# Recognizing a greasy sheet with a charged rim

A binder for this site on a TIGR03067 domain-containing protein from Rhodopirellula maiorica faces a problem of mixed chemistry. Aromatic and aliphatic side chains on the target's strands lie beside an arginine, and acidic residues line the neighbouring loops and short helix. Covering the nonpolar surface releases water, but any charge buried along the way needs a partner.

Target sequence: MSDVATGTEAVPTAAILGSWKATDTEDGTVWLFTENGKVKATPEPGLTGTFTHPQNDVLVIAWDDPEAGTITFDVRITENEMERRVISIDLGDGPLPADGPVTIMNRTGE

Starting design, a 64-residue minibinder: MTLEEAKKLAKEIKEKYWKDMSKEEKKYVKNAIKKEAFKYLIKAGVSEDQIAIEILELIDILEN

Predicted starting complex, target first:
């Protein structure tokens, strides 16, 4: 059953929870989203932040260090696949439009 | 500009100019370096968490 229910107000963040691994990069990056609104990116040294999912197709990540900025993504999430693309970045001067490539991530089971 | 060029520029700014800059000037320079690094790295296909790590390294050069 998809997260897009029959017109009810589903909790959209449930679909993103868990671990995701990028498929179209060689670095093997894994992003872990947990119920407390935290995101952790690995491997070493690792980076942590908070996330919000204000709309089904929008993801916002604010890294814990404010110098790293806040990134807004366009996302499309199915059971085991997430497409993400940066649409803006705020590096300290407010949001700036960005047009990054689409990245495909697959759920890793964790 | 490549990431290595950005690091070299950050080191030069730190050595020659940083201590004499106002808080507003320092903020402007940090944001400019971050924007240039982001533009390069996103086009290079670097994952956004790794981009953040690289940006933090550049800022660390300026501030420490």
């Amino acid at each position: 059953m998809s997260d897009v229910a029959t017109g009810t107000e589903a909790v959209p963040t449930a679909a993103i929870l868990g671990s995701w691994k990028a498929t179209d990069t060689e670095d093997g990056t894994v992003w872990l989203f947990t119920e407390n609104g935290k995101v952790k990116a690995t491997p070493e040294p690792g980076l942590t932040g908070t996330f919000t999912h204000p709309q089904n197709d929008v993801l916002v990540i604010a890294w814990d260090d404010p110098e790293a900025g806040t990134i807004t993504f366009d996302v499309r999430i199915t059971e085991n696949e997430m497409e993400r693309r940066v649409i803006s970045i705020d590096l300290g001067d407010g949001p700036l439009p960005a047009d990054g490539p689409v990245t495909i991530m697959n759920r890793t089971g964790e | 500009m490549t990431l290595e060029e950005a690091k070299k520029l950050a080191k030069e700014i730190k050595e020659k100019y940083w201590k004499d800059m106002s808080k507003e000037e320092k903020k402007y320079v940090k944001n400019a370096i971050k924007k240039e690094a982001f533009k390069y790295l996103i086009k290079a296909g670097v994952s956004e968490d790794q981009i953040a790590i690289e940006i933090l390294e550049l800022i660390d050069i300026l501030e420490n």

Every structure and every effect on binding described here comes from computation, not measurement. Each step is compared with the baseline, the best design up to that point. Substitutions always refer to the binder, whose second and third helices face the target.

## The two contact helices

When K35G+F38L+A52E is introduced into the starting design, predicted binding is greatly weakened. In the baseline, K35 forms a salt bridge with target D93 and touches L96, F38 rests on target I89, and A52 sits against target W63. The variant has no reliable pose, so its contacts are unknown. A lost ion pair, a smaller hydrophobe and a carboxylate pressed against tryptophan could each contribute.

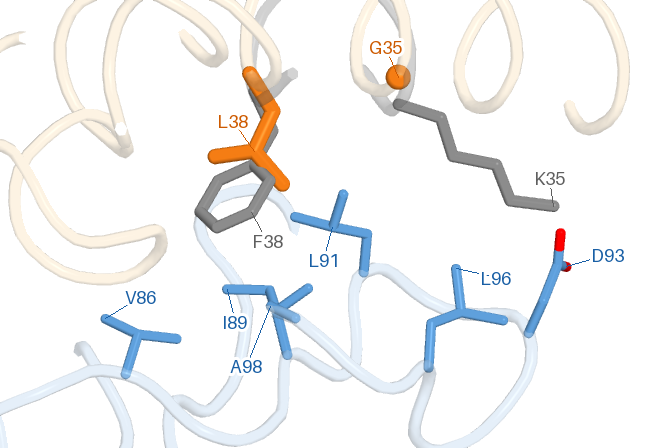
K35G and F38L overlaid on the baseline pose near target I89, D93 and L96, with old side chains gray, new ones orange and target residues blue. Here and below, any dashes link polar atoms that lie close in one sampled model; the discussion ignores those that don't recur across predictions.

The K27S+I59Y variant is predicted to bind the target far worse. K27 only grazes target G92, while I59 on helix 3 leans on target E67. No dependable complex emerges. Tyrosine may be too bulky beside E67, though a role for the serine cannot be excluded.

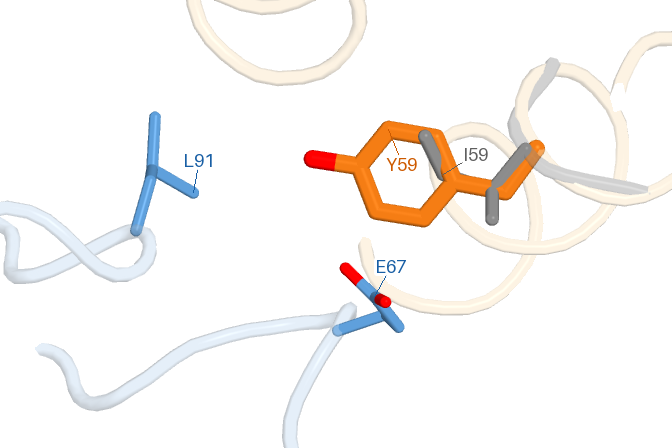
I59Y overlaid on the baseline pose near target E67 and L91.

Under K27E+E48D+E63D, the modelled interaction is strongly disfavoured, and placement becomes uncertain. Baseline E48 lies across target W31, I71, F73 and V86 and pairs with R84. Aspartate keeps the charge but is one methylene shorter, perhaps too short for both jobs. The other substitutions add an acid near the target's acidic loop and retain one near its E67.

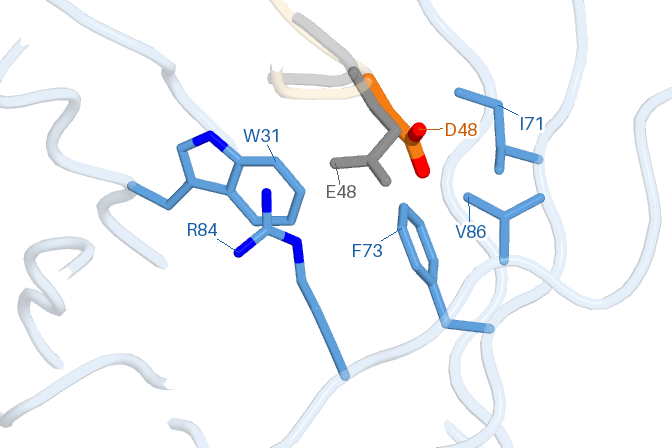
E48D overlaid on the baseline pose among target W31, I71, F73, R84 and V86.

Introducing K27L+N31R+K34Y sharply weakens predicted binding and leaves the pose unresolved. On helix 2, N31 touches target D93, while K34 hydrogen-bonds to the backbone of target E67 and L91, pairs with the E67 carboxylate and lies along L91. Tyrosine cannot reproduce an ammonium group's charge and multiple hydrogen bonds, a plausible cost among these changes.

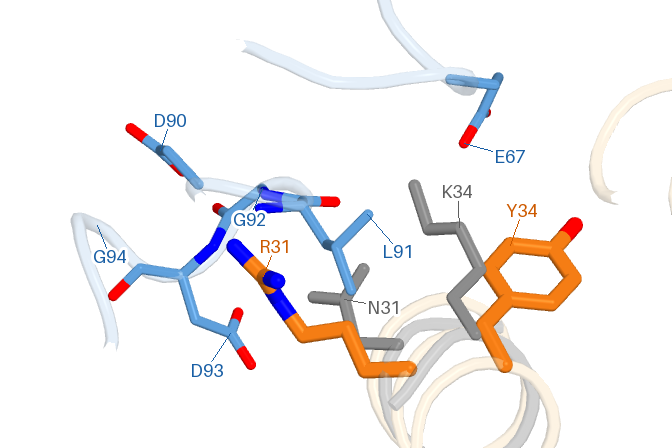
K34Y and N31R overlaid on the baseline pose near target E67, L91 and D93.

## The strand face and its acidic border

The I42L+D49A variant is predicted to bind worse, and it adopts a different pose. I42, on helix 2, contacts target G100 and P101, whereas leucine contacts V86 and G100. D49, on helix 3, accepts a hydrogen bond from target W31 and fits against A41 and W63, whereas alanine merely brushes L47. Losing that directional bond may let the binder shift, but the two effects are not separated here.

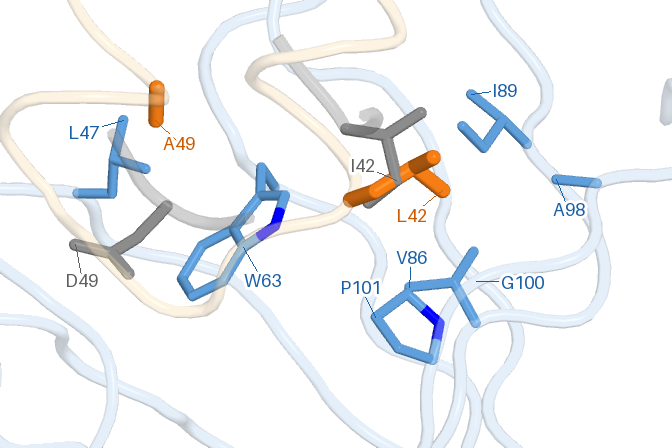
I42L and D49A with target L47, W63, V86, G100 and P101.

With K34R+K35H+L56Y, interaction is expected to be heavily disfavoured, and no trustworthy pose is found. Arginine preserves the charge at 34, but its broad guanidinium may not fit where lysine meets the target backbone. Histidine, mostly neutral, is a poor partner for target D93, and tyrosine may crowd the D65, E67 and A68 surface that L56 covers.

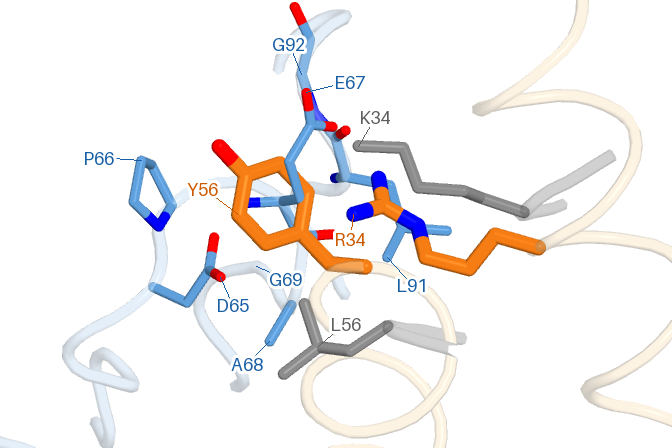
L56Y and K34R overlaid on the baseline pose near target D65, E67, A68 and L91.

When K30A+K34G enters the baseline, computed binding falls steeply, with no settled pose. Both lysines form salt bridges with target E67, so the pair of substitutions strips that acid of its partners. Glycine also forfeits the hydrogen bonds of K34 and may loosen helix 2.

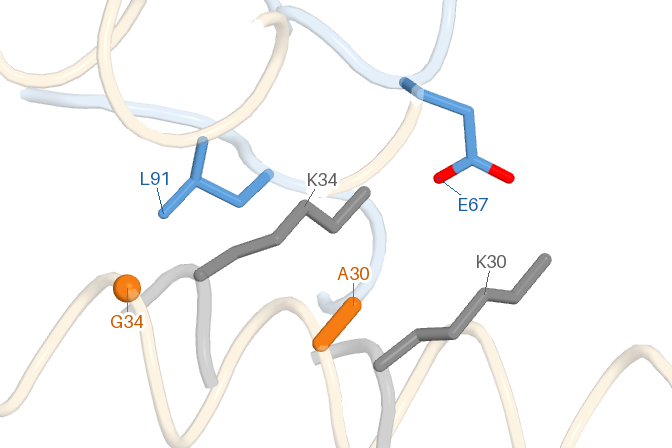
K34G and K30A overlaid on the baseline pose near target E67 and L91.

The K27E+E48L+A52H variant binds much worse in the prediction and cannot be placed with confidence. Leucine might suit the nonpolar neighbours of E48, but it offers target R84 no countercharge. Histidine needs considerably more room than A52 takes up against target W63, and an acid at 27 may add repulsion.

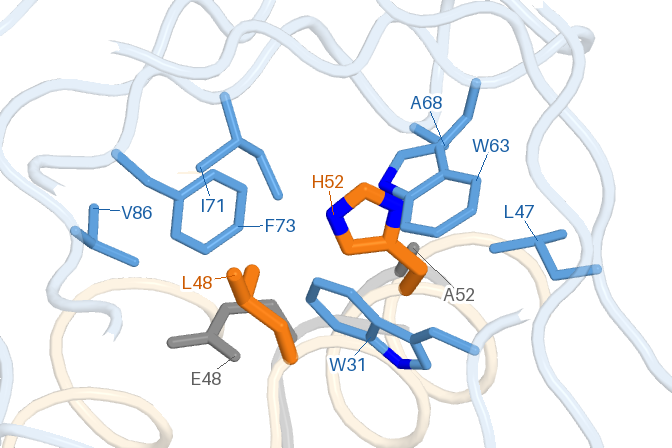
E48L and A52H overlaid on the baseline pose near target W31, W63, I71 and F73.

Under K35F+E48R+I53T, modelled interaction is severely disfavoured, without a credible pose. The substitutions remove the binder's partner for target D93, put a positive charge where E48 pairs with target R84, and shrink the side chain covering target P45 and L47. The charge reversal is a likely contributor, though it is not tested alone.

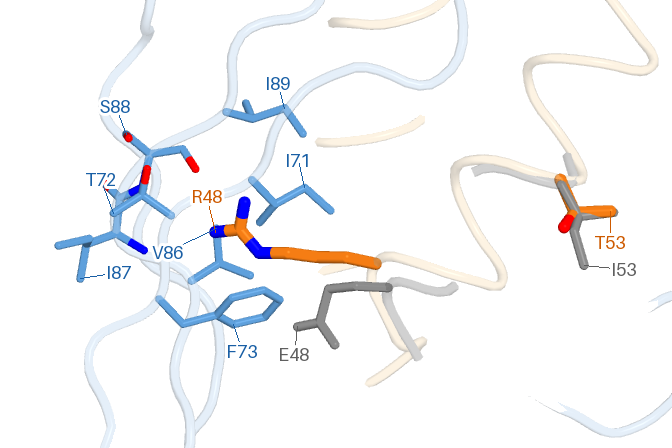
E48R and I53T overlaid on the baseline pose, with target I71, F73 and V86.

## The rim and floor of the site

When K39F+I42L is introduced, predicted binding is improved, and this variant becomes the baseline. K39 has no lasting contact with the target, but phenylalanine reaches its I89 and A98. L42 retains the contacts with target G100 and P101 and adds V86. Together they appear to extend the nonpolar face of helix 2 while leaving the polar pairings intact. Since I42L also appears in the weaker D49A variant, its presence alone does not guarantee a gain.

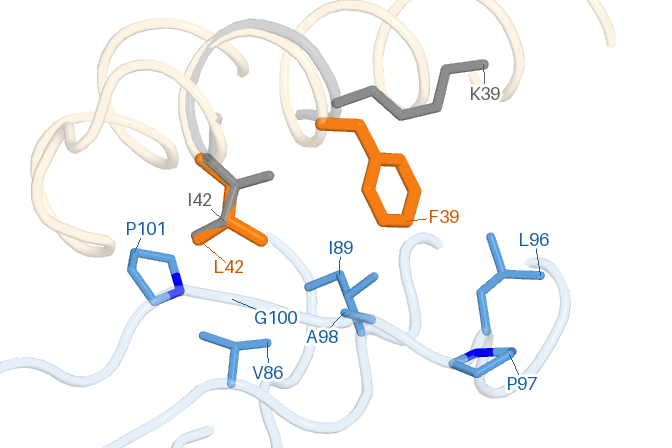
I42L and K39F with target V86, I89, A98, G100 and P101.

The K27E+E36D+D49L variant is predicted to bind far worse than this new baseline and has no well-defined pose. Positions 27 and 36 make little or no contact. Leucine at 49, like alanine before it, cannot hydrogen-bond to target W31, which suggests that this aromatic neighbourhood needs a polar partner.

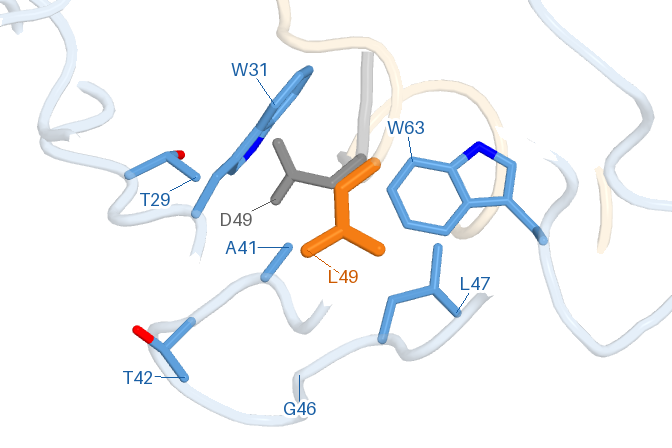
D49L overlaid on the baseline pose near target W31, A41 and W63.

## The outer surface and polar margins

Under A6L+E15K+E57K, interaction with the target is predicted to be favoured, and all three substitutions are carried forward. Positions 6 and 15 lie on helix 1 and position 57 on helix 3, and none steadily touches the target before or after. Contacts therefore do not explain the gain. Leucine might firm up the fold, or the less negative charge might suit an acidic target.

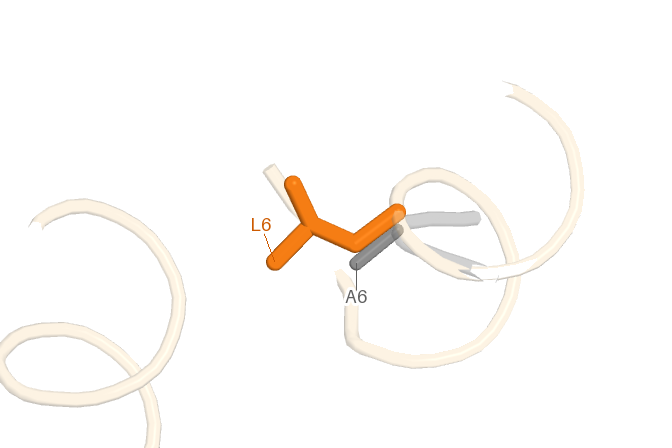
A6L, with no target residue close enough to be drawn.

Adding K30L+I55E to the baseline greatly weakens predicted binding, and the pose becomes unreliable. K30 lies against target E67 and balances its charge, while I55 skims target E67 and L91. Removing a cation and adding an anion near the same glutamate probably makes that region repulsive.

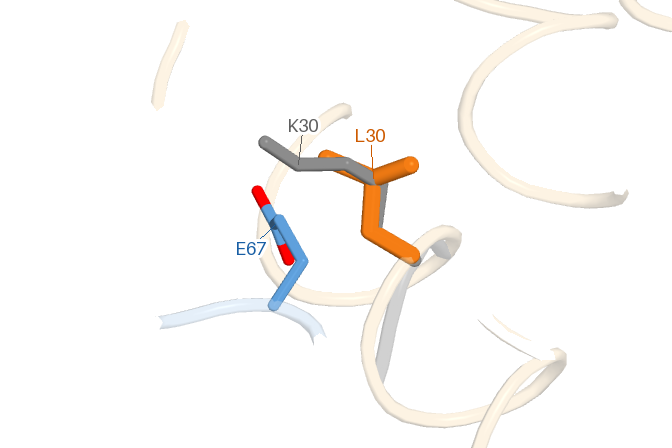
K30L overlaid on the baseline pose beside target E67.

The K30P+S47I variant is computed to bind much worse, with no convincing placement. Proline gives up the salt bridge to target E67 and can disrupt helix 2. In the loop before helix 3, isoleucine lacks the hydroxyl with which S47 can hydrogen-bond to target R84. Either loss could matter.

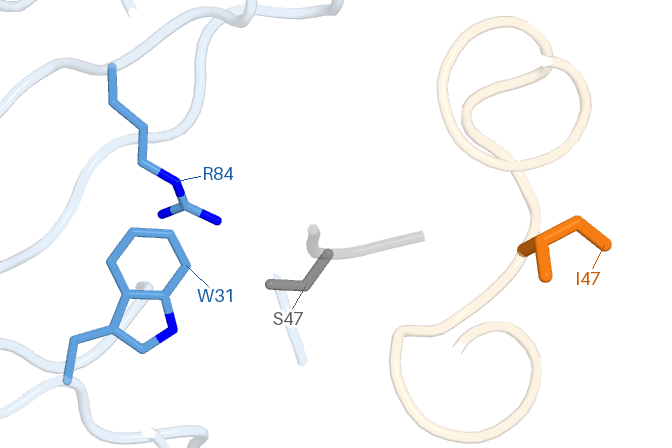
S47I overlaid on the baseline pose near target W31 and R84.

With K23E+K27R+A44E, the modelled interaction is essentially unaffected, and the baseline stays. Positions 23 and 44 on helix 2 remain clear of the target, and arginine at 27 drops only a glancing contact with target G92 and D93. These peripheral positions appear tolerant, at least in this combination.

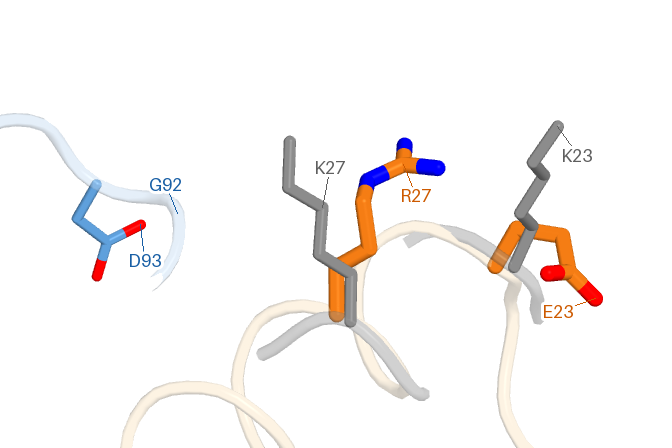
K27R and K23E, with target G92 and D93.

## Side-chain shape across the interface

When N31Y+F38A+L42F is introduced, predicted binding is much weakened. Y31 touches target L91 and D93 but loses the hydrogen bond that N31 makes to D93. A38 no longer reaches target I89 and only brushes L91, while F42 keeps target V86 but leaves G100 and P101. Although D49 gains contact with target T29, the links from K35 to D93, F39 to I89 and S47 to R84 disappear. Redistributing bulk along helix 2 seems to unseat its neighbours.

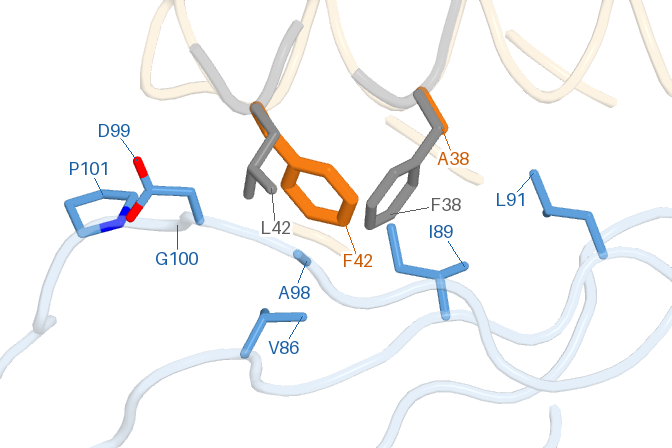
L42F and F38A with target V86, I89, L91, G100 and P101.

The K30N+L42I+E48Q variant is expected to bind far worse, and its pose is indeterminate. Neutral amides replace the charges that pair with target E67 and R84, and the leucine over target V86 is exchanged too. Glutamine nearly matches glutamate in shape, so the result hints that charge matters at 48, without isolating it.

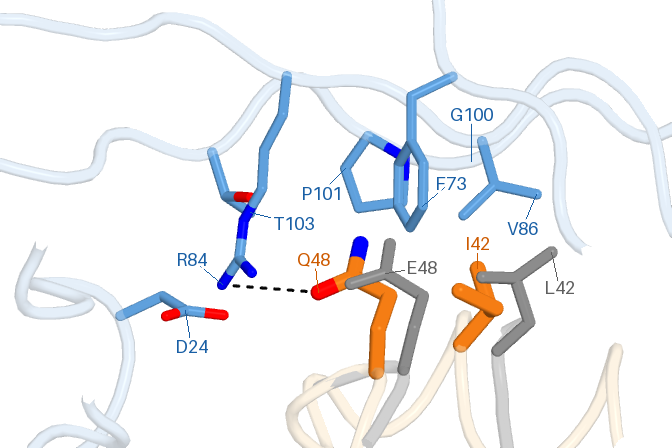
E48Q and L42I overlaid on the baseline pose near target F73, R84, V86 and P101.

Under L6A+L42I, which restores two starting residues, predicted interaction is disfavoured. Position 6 remains away from the target. I42 makes only marginal contact with target V86, G100 and P101, while K35 loses its salt bridge to target D93 and F39 loses target I89. Isoleucine branches closer to the backbone than leucine and may seat the helix less well, although an indirect effect from position 6 remains possible.

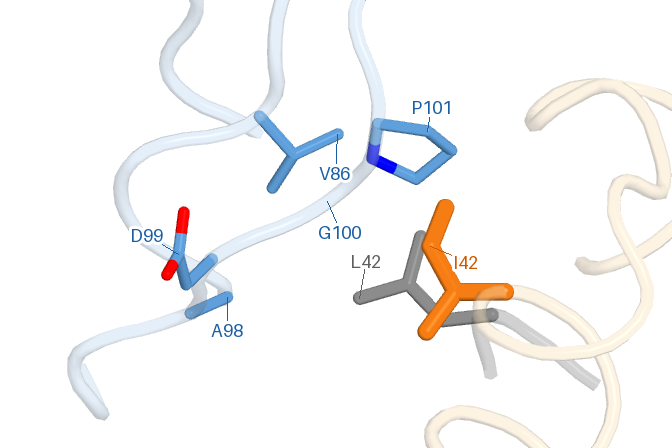
L42I with target V86, G100 and P101.

Introducing E48D+I55T+L56M markedly weakens computed binding. D48 keeps contact with target F73 but loses I71, V86 and the R84 salt bridge, consistent with insufficient reach. T55 withdraws from the target, and M56 retains target D65 and E67 but not A68. F38 gains target I71 and L91, and S47 gains a backbone hydrogen bond with target D27, yet A52 leaves W63 and I59 leaves E67. Helix 3 appears to lose its close fit.

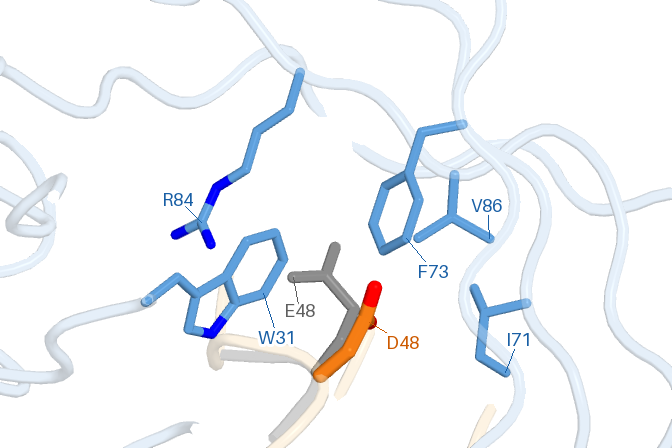
E48D with target W31, I71, F73, R84 and V86.

## What the target wants

The best design carries A6L+E15K+K39F+I42L+E57K. It is predicted to bind far better than the start, with a confidently modelled interface.

Final sequence: MTLEELKKLAKEIKKKYWKDMSKEEKKYVKNAIKKEAFFYLLKAGVSEDQIAIEILKLIDILEN

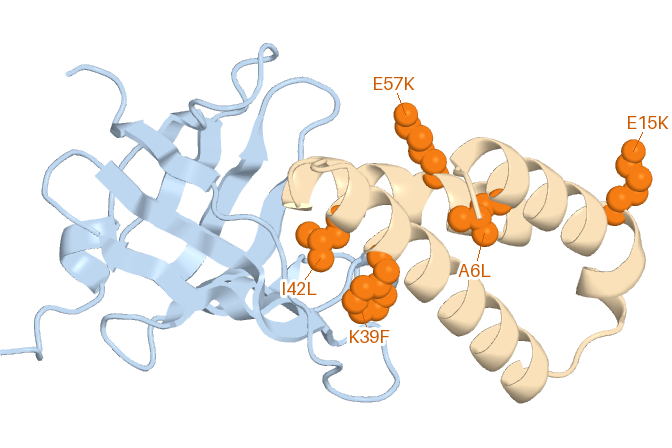
The whole final complex, with the target pale blue, the binder pale orange and side chains that differ from the start as orange spheres.

The predictions favour a nonpolar ridge on binder helix 2, with phenylalanines at 38 and 39 over target I89 and leucine at 42 against target V86, G100 and P101. Beside it, they favour lysines at 30 and 34 for target E67, and N31 and K35 for target D93. Toward the strands, the preferred binder has S47 and a full-length glutamate at 48 for target R84, D49 for target W31, a small A52 against target W63, and aliphatic L56 and I59 by target E67.

Because substitutions come in groups, these individual preferences are inferences. The predictions argue against removing paired charges, shortening E48, making position 49 nonpolar, crowding positions 52, 56 and 59, or putting glycine or proline into helix 2. They favour adding nonpolar contact at the rim while keeping the polar partnerships in place.